The surface this antibody Fv covers on the Rhizobium antibiotic biosynthesis monooxygenase spans helices, strands and loops. It is rich in acidic side chains, with hydrophobic patches and a few basic residues among them.

Target sequence: MSQQLTVIAHLVTWPEKVDEAKTAMLLLIEKTRSEDGCVDYDLHQDNDNPMEFTFYEIWKNRQAWEEHMEMPYLKEFVARGDEFFEIEPKIRFMAMISGRR

Starting Fv: VH: QVQLQQSGPRLVRPSQTLSLTCAISGDSVSTRRARWSWIRQSPSRGLEWLGRTYYRGSWENDYAVSVKSRITVNPDTSRNQFTLQLNSVTPEDTALYYCARIYKERTKGTVIKRFYWGQGTLVTVSS VL: QSALTQPASVSGSPGQSITISCTGTSSEGIIYEGVNWYQQHPDKAPKVLLYEASKRPSGVSSRFSGSKSGNTASLTISGLQAEDQADYHCSSFTLTGTYVFGGGTKLTVL

Here is the predicted structure of the unmutated complex.
Amino acid sequence: MSQQLTVIAHLVTWPEKVDEAKTAMLLLIEKTRSEDGCVDYDLHQDNDNPMEFTFYEIWKNRQAWEEHMEMPYLKEFVARGDEFFEIEPKIRFMAMISGRR
Amino acid sequence: QVQLQQSGPRLVRPSQTLSLTCAISGDSVSTRRARWSWIRQSPSRGLEWLGRTYYRGSWENDYAVSVKSRITVNPDTSRNQFTLQLNSVTPEDTALYYCARIYKERTKGTVIKRFYWGQGTLVTVSS
Amino acid sequence: QSALTQPASVSGSPGQSITISCTGTSSEGIIYEGVNWYQQHPDKAPKVLLYEASKRPSGVSSRFSGSKSGNTASLTISGLQAEDQADYHCSSFTLTGTYVFGGGTKLTVL
Repeated sequence: MSQQLTVIAHLVTWPEKVDEAKTAMLLLIEKTRSEDGCVDYDLHQDNDNPMEFTFYEIWKNRQAWEEHMEMPYLKEFVARGDEFFEIEPKIRFMAMISGRR
Repeated sequence: QVQLQQSGPRLVRPSQTLSLTCAISGDSVSTRRARWSWIRQSPSRGLEWLGRTYYRGSWENDYAVSVKSRITVNPDTSRNQFTLQLNSVTPEDTALYYCARIYKERTKGTVIKRFYWGQGTLVTVSS
Repeated sequence: QSALTQPASVSGSPGQSITISCTGTSSEGIIYEGVNWYQQHPDKAPKVLLYEASKRPSGVSSRFSGSKSGNTASLTISGLQAEDQADYHCSSFTLTGTYVFGGGTKLTVL
């Protein structure tokens, strides 16, 4: 059975860009969830810090995530990174060890 | 005008800790838009980013994978400086070490970056 | 080796244009839109020529320009001058929150 990949992407917006960045990130959801290798793709906003967002992602394997990073809509979003984000994105690659329900 | 002044020893023995200091004038180490970084340069590896510290309500650190088990970058707000500590050094850590301020701001819809470098400190790791 | 590949050396004559490449792979999480270019003369700290692939800081000559295509960024120096003889480095941001540098390119002006 191939190893699924968990991706945690933490993003911090400029104070004045919270709503615009949120809208742009939400537009990625439907397109990304339609990718063959996407298992989960969920966007979260921190309860205390409205500038802070986290993508929680599960991919069938590392290759699926790499293919996602090559999608035109994602490249367009990444190219606008400094427009939206004050801090460079921080991504962690992990393996789920507890199993999925 | 922002200036960075480096200090620290030029010779360190293998297995010891390399410690360098970067004093800041013309800015505060707590400036939210600044990233306080250490970069080194050697003939064999060229330029290497080592890590950074920065303040955004709390202090954050990022470290290069190659050194993350041995490196600490700390702010010192009382002296307005930041430090590098690199543990368990070997001759491969011999390099010219730079501190740097990488500043990023948004102004009138435009993102501007500014880069300031210290003068460099050559550190030799040798018996 | 470096995650960003540069040619070890390039050369040109005064008045010519030269281009230095910087190539990485997306599998390493390299963000090519975030590429910086640095000029370094002997015994001096690097000086930023370009950031975000093509933006010039205030005070940098318009003879320095940059572009990217796919996973390759390019620095072009037009109207080559003797003082352009130096080392040139690229760097990029990774998606894991770190920076990486290319191996550097020595430019010789003949």

Numbering runs sequentially along each chain and follows no antibody scheme. All structures and changes in binding described here are computed, not measured.

## Trial 1: heavy-chain R106L

With heavy-chain R106L, the binder is predicted to grip the target better. In CDR-H3, Arg106 lies against target Trp14 and Lys17 and forms a salt bridge with Glu16, but its positive charge sits close to that of Lys17. Leucine packs against all three, so shedding the repulsion plausibly outweighs losing the bridge. Elsewhere, light-chain Tyr32 meets target Phe85, and light-chain Tyr99 loses its hydrogen bond to target Glu88. This design becomes the current lead.

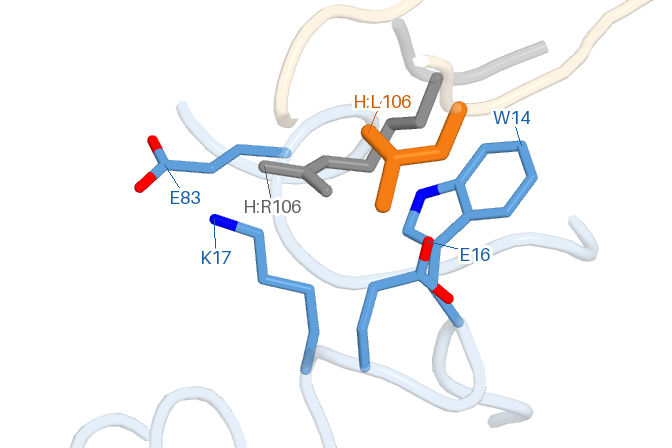
Heavy-chain R106L, with the old side chain gray, the new one orange, and target Trp14, Glu16, Lys17 and Glu83 blue. Dashes in these pictures mark polar contacts in a single prediction; some don't hold up in repeat predictions, and the text doesn't count them.

## Trial 2: heavy-chain E60Q + L106R

Here heavy-chain E60Q + L106R is examined, and predicted binding is diminished. In CDR-H2, Gln60 only grazes target Lys90, where glutamate makes a salt bridge. Arg106 recovers its bridge to target Glu16 and hydrogen-bonds to the Glu83 backbone, but again brings like charge near Lys17. Several contacts elsewhere also disappear. Trial 1 points to the arginine as a cost, though both substitutions may contribute. Neither is kept.

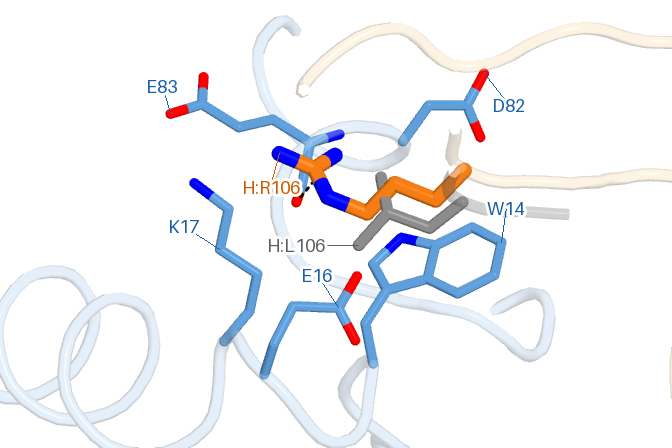
Heavy-chain L106R beside target Trp14, Glu16, Lys17, Asp82 and Glu83.

## Trial 3: heavy-chain R56Y + light-chain T96I

Heavy-chain R56Y + light-chain T96I is expected to bind more tightly than the current lead. Tyr56 in CDR-H2 gives up arginine's salt bridge to target Glu52 but still covers Val12 and Ile87, a hydrophobic pair that may suit a ring better. In CDR-L3, Ile96 brushes target Ile91 and Phe93, where threonine has no lasting contact. Light-chain Leu95 gains a backbone hydrogen bond to target Ile91, while some light-chain packing on target Met69 and Val78 is lost. Both substitutions are carried forward, their separate shares unknown.

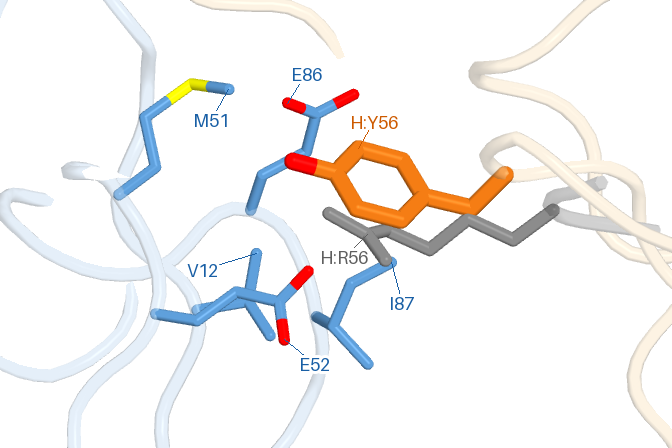
Heavy-chain R56Y with target Val12, Glu52 and Ile87.

## Trial 4: heavy-chain Y54L + light-chain S26G

With heavy-chain Y54L + light-chain S26G, the modelled grip is about the same. In CDR-H2, Leu54 loses tyrosine's hydrogen bond to target Lys90 and most of its packing on Ile87. In CDR-L1, Gly26 drops a faint contact with target Glu70. Heavy-chain Arg33 settles against target Glu86, which may compensate. The current lead stays.

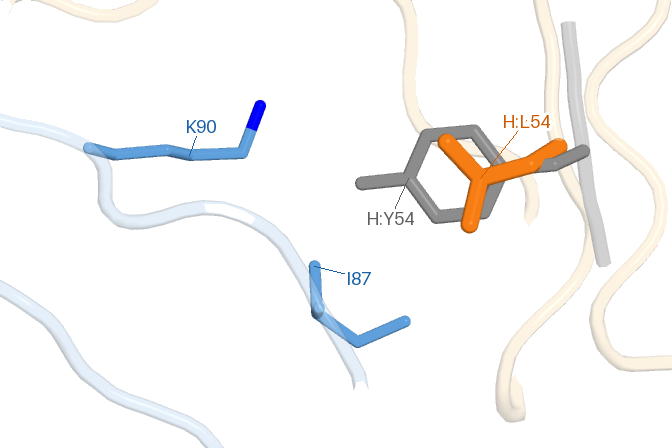
Heavy-chain Y54L next to target Ile87 and Lys90.

## Trial 5: heavy-chain Y56H

Here the substitution is heavy-chain Y56H, and computed binding is essentially unaffected. Histidine leaves target Val12, stays on Ile87 and adds a hydrogen bond to Glu86. A smaller, more polar ring seems to be an even trade, and tyrosine is retained.

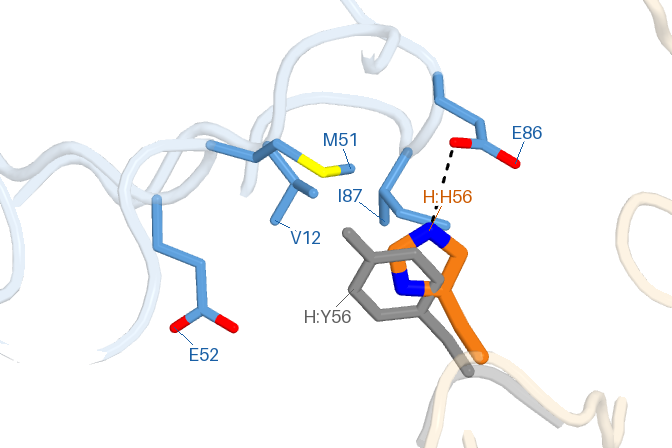
Heavy-chain Y56H with target Val12, Glu86 and Ile87.

## Trial 6: light-chain I30K

Light-chain I30K is probably indistinguishable from the current lead in predicted binding. Ile30 in CDR-L1 has no stable partner in the current lead, whereas lysine lies along target Glu70 and forms a salt bridge with it. Such a pair may only repay the cost of taking water from both charges. The substitution is not kept.

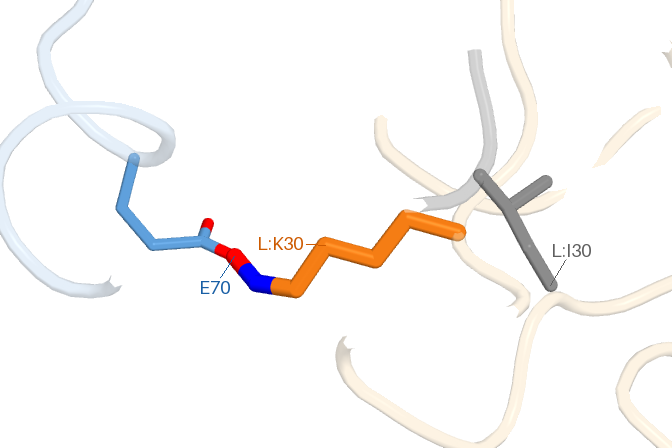
Light-chain I30K near target Glu70, with the old binder superimposed on the new pose.

## Trial 7: heavy-chain Y56R + light-chain I96S

With heavy-chain Y56R + light-chain I96S, the binder is predicted to grip worse. Heavy-chain Arg56 still covers target Val12 and Ile87 and restores the bridge to Glu52, while light-chain Ser96 loses the glancing contacts with target Ile91 and Phe93. This roughly reverses trial 3, suggesting that the bridge cannot make up for losing the ring, the isoleucine or both. The current lead stands.

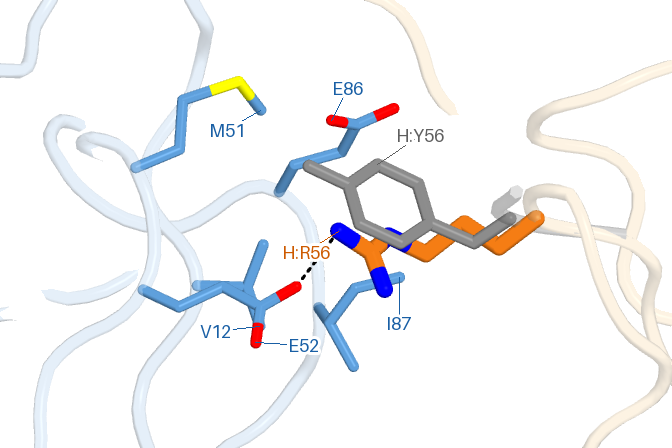
Heavy-chain Y56R beside target Val12, Glu52 and Ile87.

## Trial 8: heavy-chain L106Y + light-chain L95W

Here heavy-chain L106Y + light-chain L95W is examined, and modelled binding is about unchanged. Heavy-chain Tyr106 covers target Trp14, Glu16 and Lys17 as leucine does. Light-chain Trp95 keeps target Ile91 and reaches Leu11, Phe77, Val78, Phe85 and Pro89, but loses Trp65 and the backbone hydrogen bond to Ile91. Those losses may cancel the broader packing. Neither substitution is adopted.

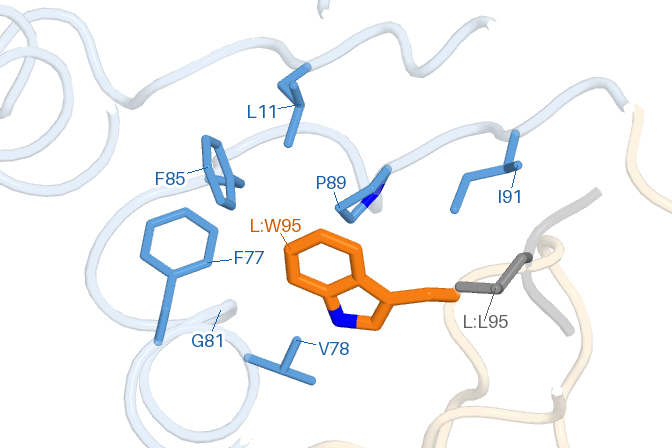
Light-chain L95W among target Leu11, Phe77, Val78, Phe85, Pro89 and Ile91.

## Trial 9: heavy-chain L106D + light-chain I31F

Heavy-chain L106D + light-chain I31F is expected to bind far more loosely than the current lead. Heavy-chain Asp106 holds on to target Trp14 but loses Glu16 and Lys17, and it brings negative charge to an already acidic surface. Light-chain residue 31 only skims target Val78 in either form. The aspartate is therefore the likelier cause, although it is not tested alone. Both are discarded.

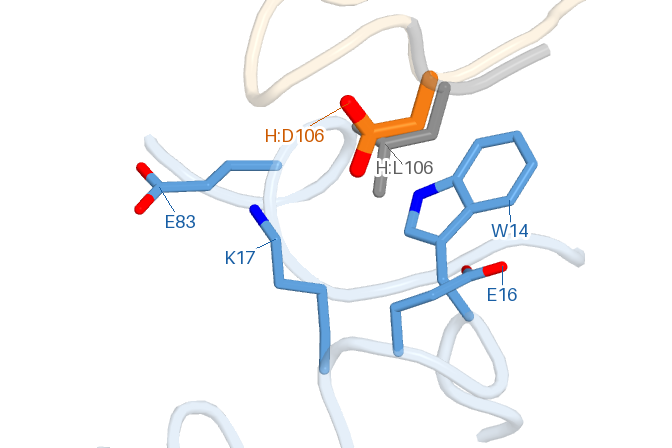
Heavy-chain L106D with target Trp14, Glu16, Lys17 and Glu83.

## Trial 10: light-chain S26H

With light-chain S26H, the computed grip is about the same. Serine brushes target Glu70, and histidine extends that touch to Trp65 and Glu66. These contacts are presumably too light to matter, and serine stays.

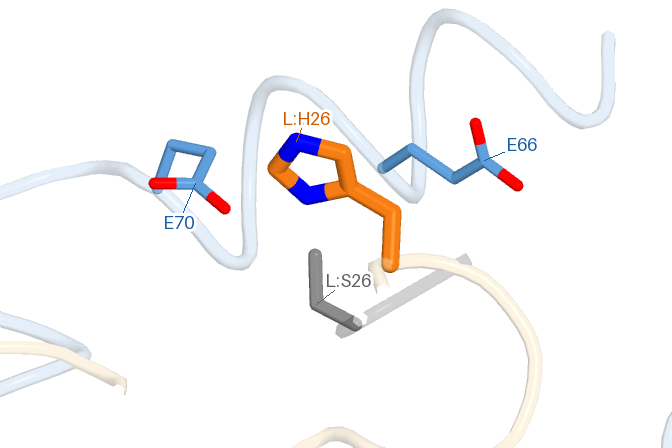
Light-chain S26H near target Glu66 and Glu70.

## Trial 11: heavy-chain L106A

Here heavy-chain L106A is tried alone, and it diminishes predicted binding. Alanine reaches target Trp14 but falls short of Glu16 and Lys17. Since no charge changes, this suggests that leucine's bulk matters as well as its neutrality. Leucine is retained.

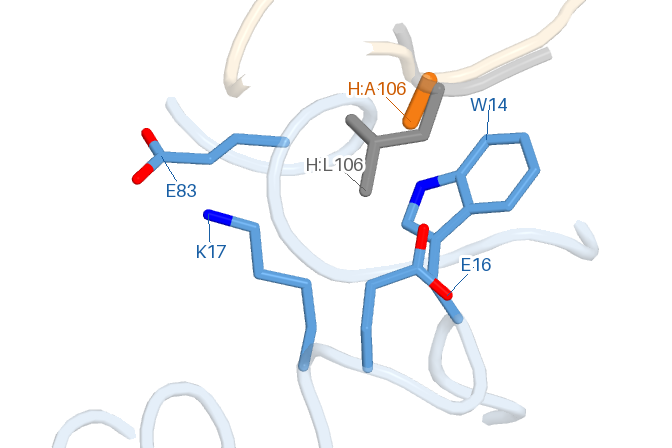
Heavy-chain L106A beside target Trp14, Glu16 and Lys17.

## Trial 12: heavy-chain L106M + light-chain E52N

Heavy-chain L106M + light-chain E52N is predicted to bind much like the current lead. Heavy-chain Met106, also large and uncharged, preserves the packing on target Trp14, Glu16 and Lys17. In CDR-L2, Asn52 replaces a like-charge approach to target Asp82 with a hydrogen bond. That looks favorable, and the contacts do not explain why no gain follows. Neither is carried forward.

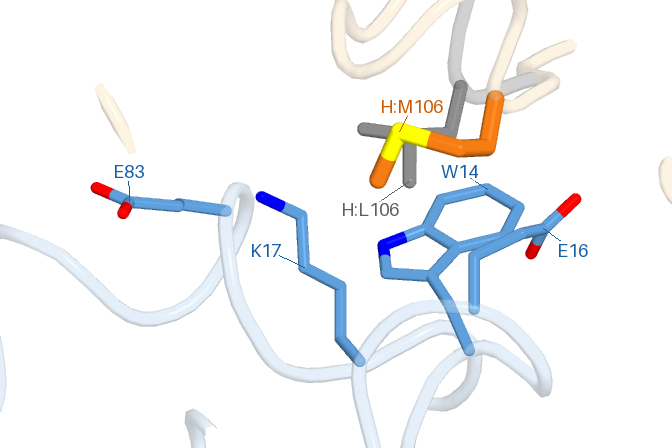
Heavy-chain L106M with target Trp14, Glu16 and Lys17.

## Trial 13: heavy-chain Y54R

With heavy-chain Y54R, the binder is expected to grip about the same. Arginine still rests on target Ile87 but exchanges the hydrogen bond to Lys90 for a like-charge encounter. Together with trial 4, this suggests a tolerant position. The current lead is unchanged.

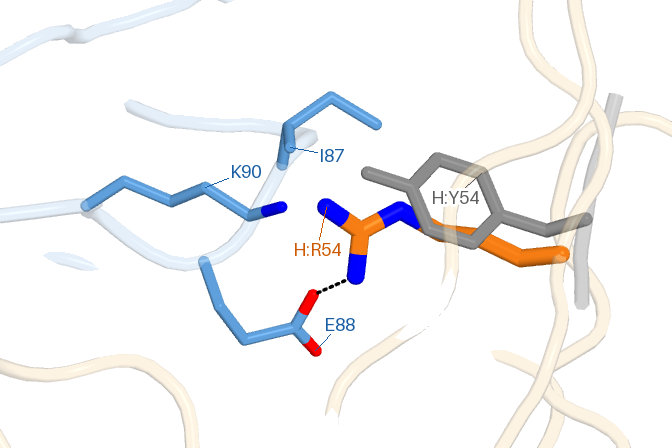
Heavy-chain Y54R near target Ile87, Glu88 and Lys90.

## Trial 14: light-chain E33M + I96A

Here light-chain E33M + I96A is examined, and predicted binding is essentially unaffected. Glu33 in CDR-L1 rests on target Ala79, near the like charge of Asp82, while methionine lies against Gly81, Glu88 and Pro89 instead. Light-chain Ala96 loses the faint contacts with target Ile91 and Phe93. The effects may both be small, or may offset each other. The pair is not kept.

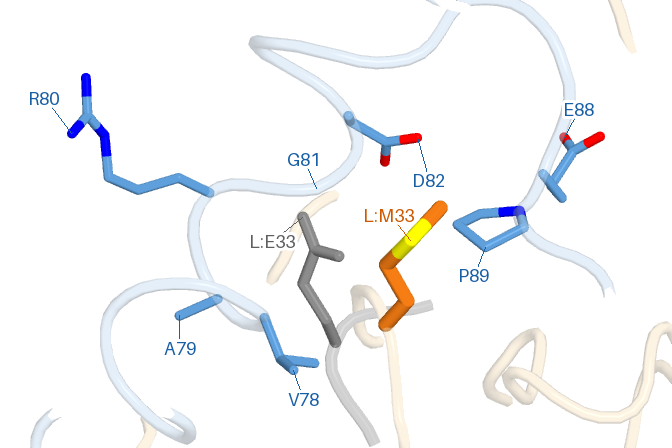
Light-chain E33M with target Ala79, Gly81, Asp82, Glu88 and Pro89.

## Trial 15: heavy-chain Y103E + light-chain F93W

Heavy-chain Y103E + light-chain F93W is predicted to bind more tightly than the current lead. Light-chain Phe93 touches target Glu88 and Pro89 in the starting design but has no consistent contact in the current lead, and the larger tryptophan lies against Glu88. Residue 103 in CDR-H3 has no lasting target contact in either form. The new packing is a plausible cause, but an indirect effect of the glutamate cannot be excluded. Both are kept.

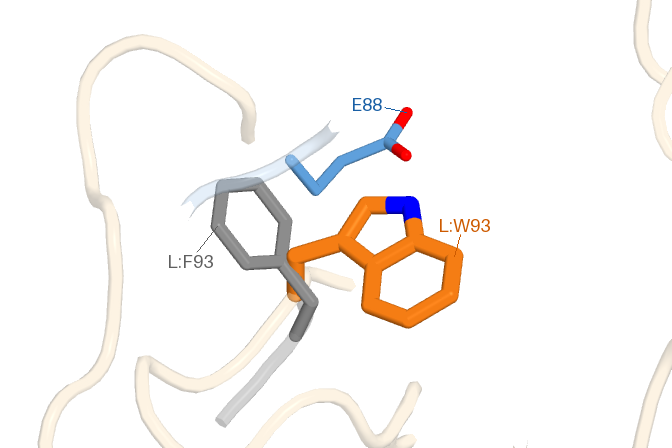
Light-chain F93W beside target Glu88.

## What the target wants

The design from trial 15 is the best overall. It carries heavy-chain R56Y + Y103E + R106L and light-chain F93W + T96I, and is predicted to bind far better than the start, with a confidently modelled interface.

Final Fv: VH: QVQLQQSGPRLVRPSQTLSLTCAISGDSVSTRRARWSWIRQSPSRGLEWLGRTYYYGSWENDYAVSVKSRITVNPDTSRNQFTLQLNSVTPEDTALYYCARIEKELTKGTVIKRFYWGQGTLVTVSS VL: QSALTQPASVSGSPGQSITISCTGTSSEGIIYEGVNWYQQHPDKAPKVLLYEASKRPSGVSSRFSGSKSGNTASLTISGLQAEDQADYHCSSWTLIGTYVFGGGTKLTVL

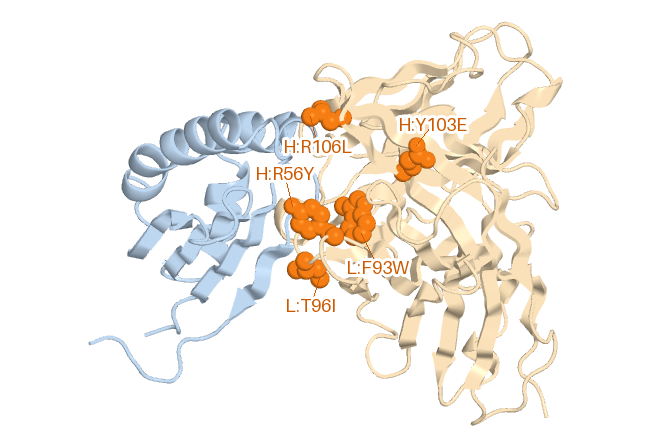
The final complex, with the target pale blue, the binder pale orange and side chains that differ from the start as orange spheres.

The favored design meets the target's acidic stretch of Asp82, Glu86 and Glu88 with heavy-chain Arg32, Arg35, Arg52, Lys104 and Lys113. Heavy-chain Asp62 pairs with target Lys90. None of these binder residues is varied, so their importance is inferred from contacts alone.

Around that charged core, the predictions favor uncharged packing. The clearest case is heavy-chain 106, which needs a large neutral side chain across target Trp14, Glu16 and Lys17. Leucine serves, and methionine and tyrosine appear comparable in paired trials. A ring, tyrosine or histidine, suits heavy-chain 56 over target Ile87. Light-chain Leu95 supplies a backbone hydrogen bond to target Ile91. Light-chain Trp93 and Ile96 rest on target Glu88 and Phe93 respectively, though each is favored only as part of a pair.

The predictions argue against arginine, alanine and probably aspartate at heavy-chain 106, and against combining heavy-chain Arg56 with light-chain Ser96. Heavy-chain 54 and light-chain 26 and 30 tolerate the substitutions tried. An extra salt bridge or a wider spread of contacts does not by itself improve predicted binding to this surface.